Charged side chains beside nonpolar ones pose a double problem: a binder must cover the hydrocarbon without burying charges that lack a partner. This site on an SCP domain-containing protein from Panagrellus redivivus offered such a mixture, spread over helices and loops.

Target sequence: MADFNLEDFRAKMLKDINEIRVIHSAEPLAFDPEINSSAQAWAEKLAAAGKLLHRTDAKYGENLAFTTYIQGFDPVKLWYSEEPKANYTQLGQNANCFHFTQLVWKKSKHIGIGVAKSPNKAGWFIVADFDPPGNVLGTFAANVSPKTT

Starting nanobody: QVQLQESGGGLVQAGGSLRLSCAASGGTFDDYTMGWFRQAPGKEREFVAASLRFLNLSYYADSVRGRFTISRDNAKNTVYLEMNSLKPEDTAVYYCAAKSLLRLGLKRSEKYAFWGQGTQVTVSS

Co-folded model of the target and the binder:
Amino acid sequence: MADFNLEDFRAKMLKDINEIRVIHSAEPLAFDPEINSSAQAWAEKLAAAGKLLHRTDAKYGENLAFTTYIQGFDPVKLWYSEEPKANYTQLGQNANCFHFTQLVWKKSKHIGIGVAKSPNKAGWFIVADFDPPGNVLGTFAANVSPKTT
Amino acid sequence: QVQLQESGGGLVQAGGSLRLSCAASGGTFDDYTMGWFRQAPGKEREFVAASLRFLNLSYYADSVRGRFTISRDNAKNTVYLEMNSLKPEDTAVYYCAAKSLLRLGLKRSEKYAFWGQGTQVTVSS
């Protein structure tokens, strides 16, 4: 029976995110221990509450996910699945792709990842926090590029 | 570091099909973007296709899109290029190459650190 390993989950997510960022002309992110701790605390709060809620303090950009089965769950694939919905001439006008735009946001430099199992629900909550935050209105064109080489 | 070896080249009639293979040793594809490039006599090496590790996403030069398919099998440390509807202008030496996941320049040959020796593909009319 495979046990959940937070550090392996974090490392895989960062590796996947950074590969995507390179394709979209964004420099790789790095973990920040303070942001990891903050994301973990938020994931634990969401797991206790049993629902997905973004932070209200606006300090970080934030992608959230929930799954009933953590083994094999791929939050980066889920968030990147929004890329085909992106209209690159009107990125900030359609929130349907905002998980994708945060993944590739050029000005974001650091990330933290938290993962928590709900004690009262059958499920897991994943938080990724980005600093500087992405999805800033008026700046999408400068921060989100289409796939390139 | 990783060593790459192409196979599957040969002579084929226009409209025909060919499958190239590229096997790696001394390392694993899991740490690389894998690409195919080609070079015709008197021309510069040009990008053909790339396969990303993440989700096995595939990218193609416009000249081959819809005709060529790149795929990878990480368990076998092998990348493939299936070439259909071949044209005489596809005649070239085809090279397999590996690029660090973090290096920009998916289509730029100078960004790829490891290269095979090449396999000749000749398409007759």
């Amino acid at each position: 029976m495979a046990d959940f390993n937070l550090e392996d989950f974090r490392a895989k997510m960062l590796k996947d995110i950074n590969e995507i960022r390179v394709i979209h002309s964004a420099e790789p992110l790095a973990f920040d221990p303070e942001i990891n701790s903050s994301a973990q605390a938020w994931a634990e709060k969401l797991a206790a509450a049993g629902k997905l809620l973004h932070r209200t303090d606006a300090k970080y950009g934030e992608n959230l996910a929930f799954t009933t089965y953590i083994q094999g769950f791929d939050p980066v694939k889920l968030w990147y699945s929004e890329e085909p919905k992106a209209n690159y001439t009107q990125l900030g006008q359609n929130a349907n792709c905002f998980h994708f735009t945060q993944l590739v946001w050029k000005k974001s430099k650091h990330i933290g990842i938290g993962v928590a199992k709900s004690p009262n629900k059958a499920g897991w909550f994943i938080v990724a926090d980005f600093d500087p935050p992405g999805n800033v209105l008026g700046t999408f064109a400068a921060n989100v590029s289409p796939k390139t080489t | 570091q990783v060593q790459l070896q192409e196979s599957g080249g040969g002579l084929v009639q226009a409209g025909g099909s060919l499958r190239l293979s590229c096997a790696a040793s001394g390392g694993t594809f899991d740490d690389y973007t894998m690409g195919w490039f080609r070079q015709a006599p008197g021309k510069e090496r040009e990008f053909v296709a790339a396969s990303l590790r993440f989700l096995n996403l595939s990218y193609y030069a416009d000249s081959v899109r819809g005709r060529f398919t790149i795929s990878r099998d990480n368990a076998k440390n092998t990348v493939y290029l299936e070439m259909n509807s071949l044209k005489p202008e596809d005649t070239a030496v085809y090279y397999c190459a590996a690029k660090s996941l973090l290096r920009l320049g998916l289509k730029r040959s100078e960004k790829y650190a490891f290269w095979g020796q090449g396999t000749q593909v000749t398409v007759s009319s």

All structures and outcomes were computed rather than measured, with each effect judged by comparing predicted interfaces. Each design was compared with its parent sequence, the best so far. Numbering is sequential along each chain, and residues are the nanobody's unless assigned to the target.

## Design 1

F54L with K99S was predicted to diminish binding greatly, and both were discarded. F54, in CDR2, had nestled among target D16, E19, I20, V76, K77 and Y80, whereas K99 only grazed the target. The variant could not be placed reliably, perhaps because leucine filled the ring's space poorly.

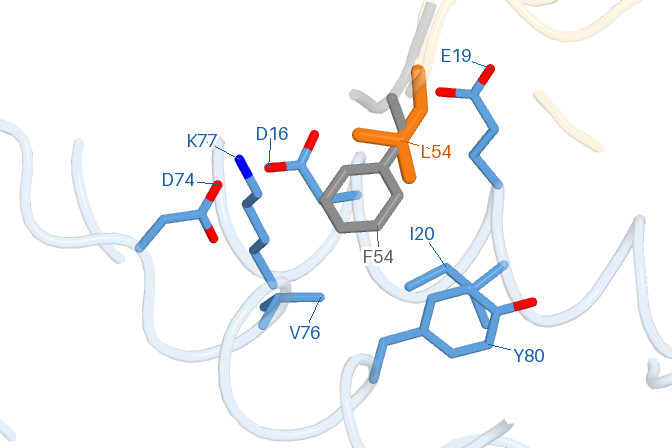
F54L is shown with the old side chain gray, the new one orange, and target residues, including I20, V76 and Y80, blue. The close-ups each come from a single predicted structure, whose polar contacts are dashed; only those that persist from model to model count as bonds in the text.

## Design 2

With F54N, L101N and L104I, predicted affinity was far lower, so the parent sequence stayed. L101 had rested against target K15 and E19, and L104 against target V22. No dependable pose emerged; the two asparagines probably sacrificed useful nonpolar surface.

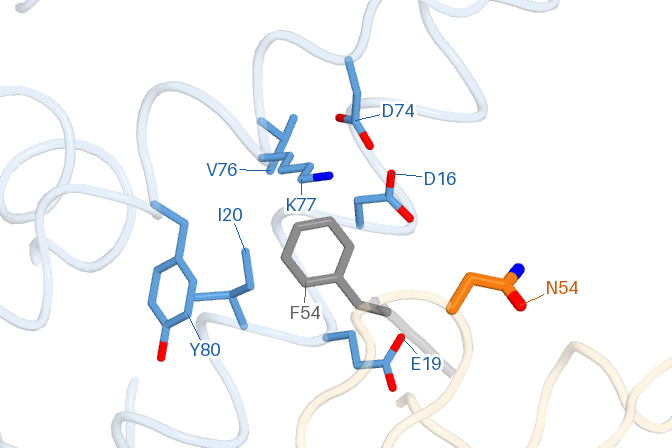
F54N is overlaid on the parent pose near target I20, V76 and Y80.

## Design 3

L101I and K107R were expected to enhance affinity and were carried forward. Both kept their partners: target K15 and E19 for I101, and target T149 for R107. D30 lost a backbone hydrogen bond to target K15, so the contacts left the gain unexplained.

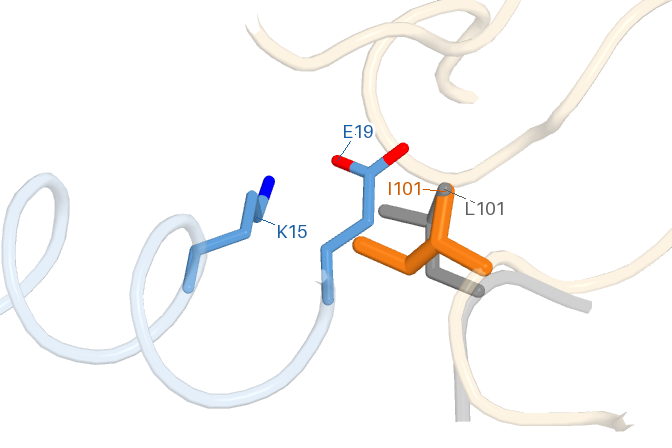
L101I is shown beside target K15 and E19.

## Design 4

D31Q, L52F and L102Q made binding far less likely, by the model, and were dropped. D31 had formed a salt bridge with target K15, while L52 and L102 had touched target I23 and N18, respectively. Without a trustworthy structure, lost charge, crowding and added polarity all remained possible causes.

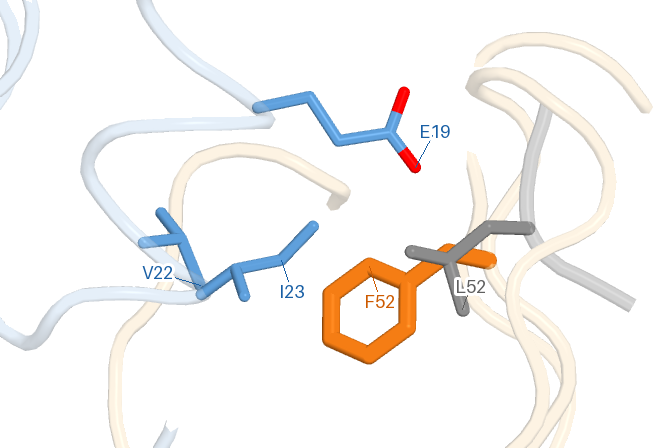
L52F appears with target E19, V22 and I23.

## Design 5

F54N alone was predicted to diminish binding sharply and was rejected. This single change left the nanobody without a convincing pose, suggesting that a small amide could not replace an aromatic ring against target I20, V76 and Y80.

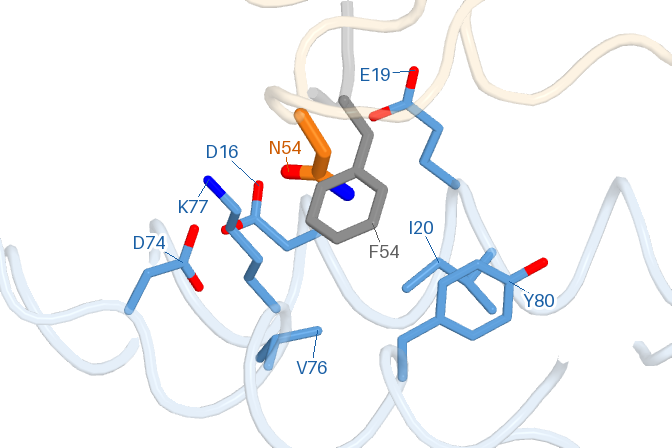
F54N is shown among target I20, V76 and Y80.

## Design 6

F54Y, S58A and Y59M were predicted to boost binding and entered the parent sequence. Y54 kept the ring against target I20 and V76, adding hydrogen bonds to target D74 and the backbone of target K77. Position 59 traded target T149 for target I23 and T148, while position 58 still made no stable contact. Tyrosine's hydroxyl plausibly suited the polar rim of this patch, although its contribution was not isolated.

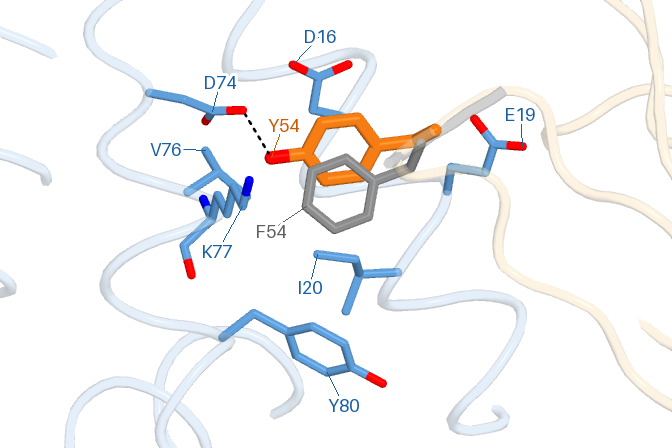
F54Y appears with target I20, D74, V76 and K77.

## Design 7

Predicted affinity was lower with L52G, M59Y and I101L, and the set was declined. Glycine gave up L52's packing against target E19 and I23. Y59 retained target I23 but not target T148, L101 kept the same partners, and I23 of the target lost contact with L106. Thinner packing may have been responsible.

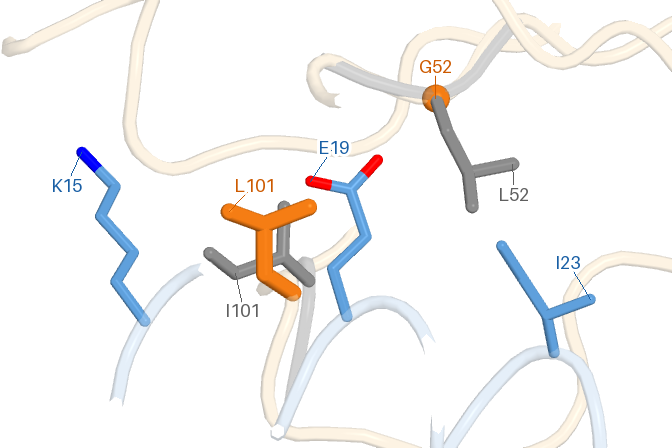
I101L and L52G are shown with target K15, E19 and I23.

## Design 8

L52G, I101P and L102N were expected to reduce affinity severely, leaving the parent sequence unchanged. No reliable complex was obtained. Proline may have distorted CDR3 where I101 had met target K15 and E19, and asparagine may have weakened position 102's packing against target N18.

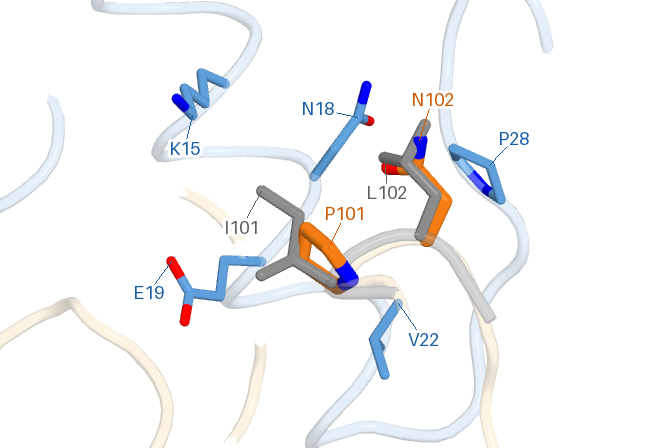
I101P and L102N are overlaid on the parent pose near target K15, N18 and E19.

## Design 9

By the model, D30E with T33N was much less likely to bind, and neither was kept. The salt bridge from position 30 to target K15 disappeared, while position 33 still only brushed target E19. L102, L104 and L106 also lost contacts. Charge was conserved, so altered geometry was the likelier explanation.

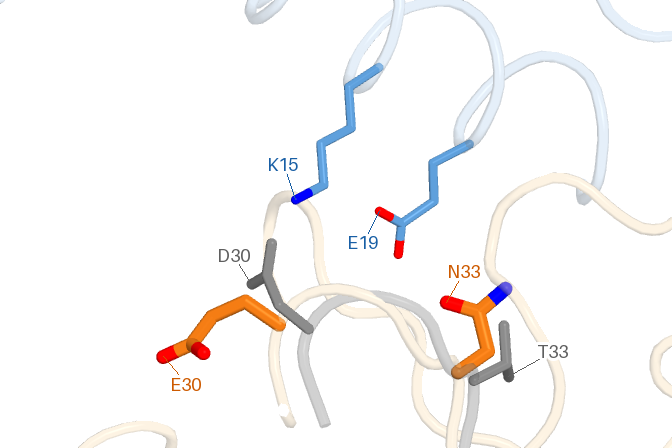
D30E and T33N appear beside target K15 and E19.

## Design 10

L52G alone gave higher predicted affinity and was adopted. G52 scarcely reached the target, and Y54 and M59 each lost some packing, but L57 now lay against target I23. Glycine may have let CDR2 settle differently. The setback in design 7 therefore probably arose from M59Y, I101L or their combination with glycine.

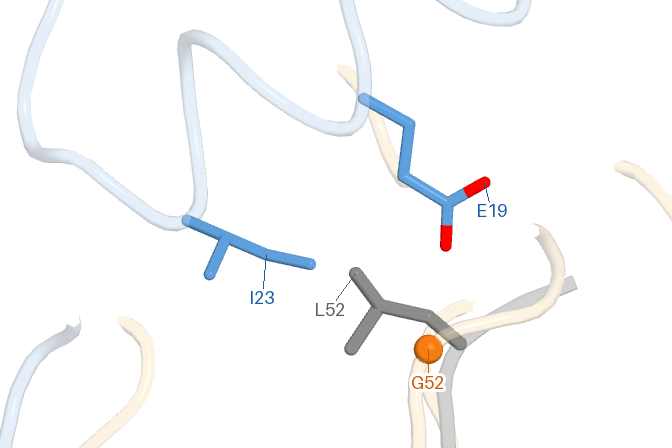
L52G is shown with target E19 and I23.

## Design 11

Y54V, L55D and R103V were predicted to diminish binding greatly, and the combination was set aside. L55 had leaned on target K77 and Y80, whereas R103 had hardly met the target. The new pose was uncertain, but removing the Y54 ring and placing a charge next to it could have undone the CDR2 packing.

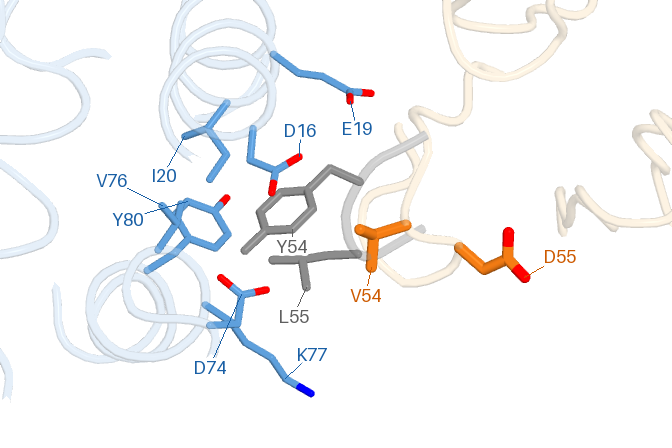
Y54V and L55D are overlaid on the parent pose near target D74, K77 and Y80.

## Design 12

A58V, R103V and L106I were expected to enhance affinity, and all were retained. V58 gained a backbone hydrogen bond to target K147, V103 remained peripheral, and I106 stayed against target I23. L104 also reached target A26. The β-branched side chains may have steadied the loops, though none could be credited individually.

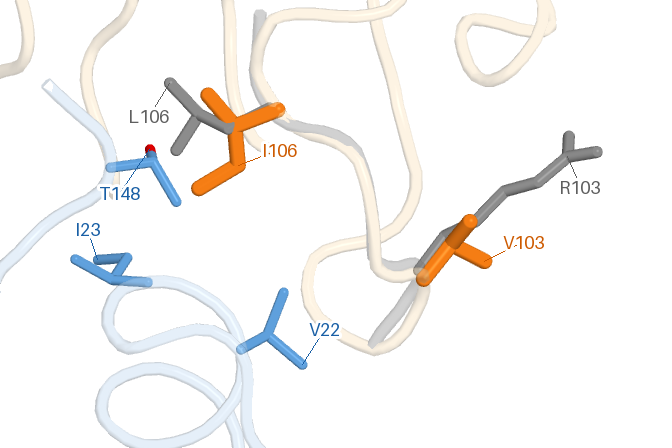
L106I and R103V appear with target V22, I23 and T148.

## Design 13

Predicted affinity was far lower after Y54K, L57E and R107G, so none was kept. L57 had covered target I23 and Y80, and R107 had hydrogen-bonded to the backbone of target T148. No credible pose was found; charges at 54 and 57 probably suited their nonpolar neighbors poorly.

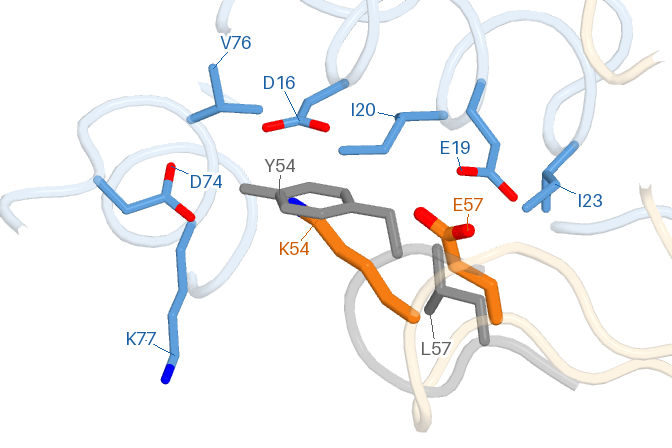
Y54K and L57E are overlaid on the parent pose near target I20, I23 and D74.

## Design 14

L57V with L104Y was expected to reduce affinity steeply and was rejected. L104 had fitted against target V22, S25, A26 and E27. Tyrosine may have been too bulky there, or valine too short to span target I23 and Y80, but the modelled complex was too uncertain to decide.

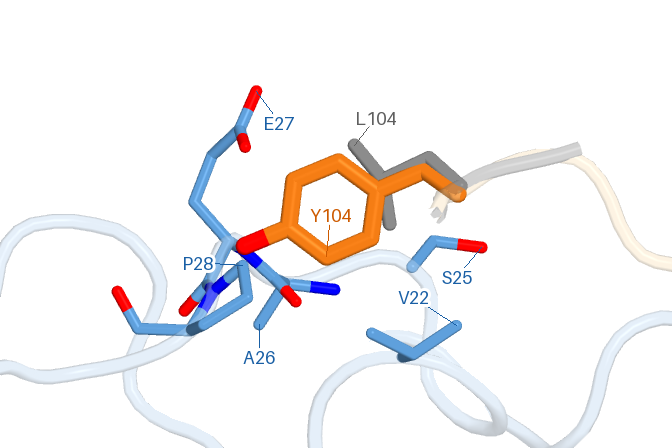
L104Y is overlaid on the parent pose near target V22, S25, A26 and E27.

## Design 15

Y54S, L102G and R107Y left the nanobody far less likely to bind, by the model, and were discarded. They removed the ring at 54, the leucine touching target P28 and the arginine beside target T148. With no dependable pose, any of these losses could have contributed.

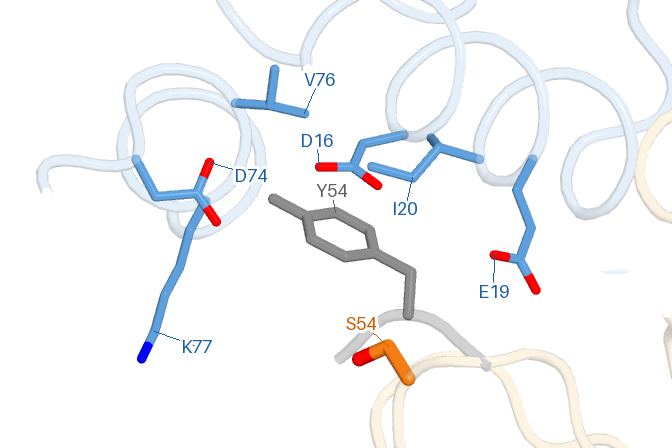
Y54S is overlaid on the parent pose near target I20, D74 and V76.

## The resulting nanobody

Design 12 was the best overall, with a confidently modelled interface and much higher predicted affinity than the start. It carried L52G, F54Y, S58V, Y59M, L101I, R103V, L106I and K107R.

Final sequence: QVQLQESGGGLVQAGGSLRLSCAASGGTFDDYTMGWFRQAPGKEREFVAASGRYLNLVMYADSVRGRFTISRDNAKNTVYLEMNSLKPEDTAVYYCAAKSILVLGIRRSEKYAFWGQGTQVTVSS

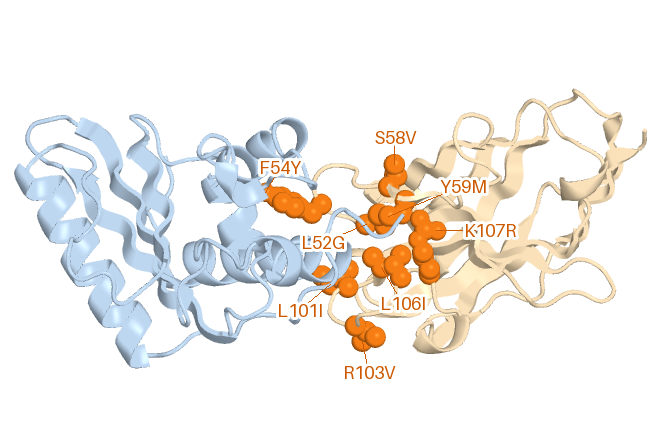
The final complex is shown with the target pale blue, the nanobody pale orange, and side chains that differ from the start as orange spheres.

The predictions favored an aromatic ring at binder position 54, with tyrosine both covering target I20 and V76 and hydrogen-bonding to target D74. Aliphatic residues at 55, 57, 101, 102, 104 and 106 extended the packing, notably over target V22, I23, P28 and Y80, while glycine was preferred to leucine at 52. Complementary charges completed the interface: D30 and D31 paired with target K15, and R53 with target D16 and E19. V58 and R107 hydrogen-bonded to the target's C-terminal tail.

The clearest thing to avoid, by the model, was losing the ring at 54. Evidence from combined substitutions also argued against altering the CDR1 aspartates, making the packing residues polar, or placing large rings at 52 or 104.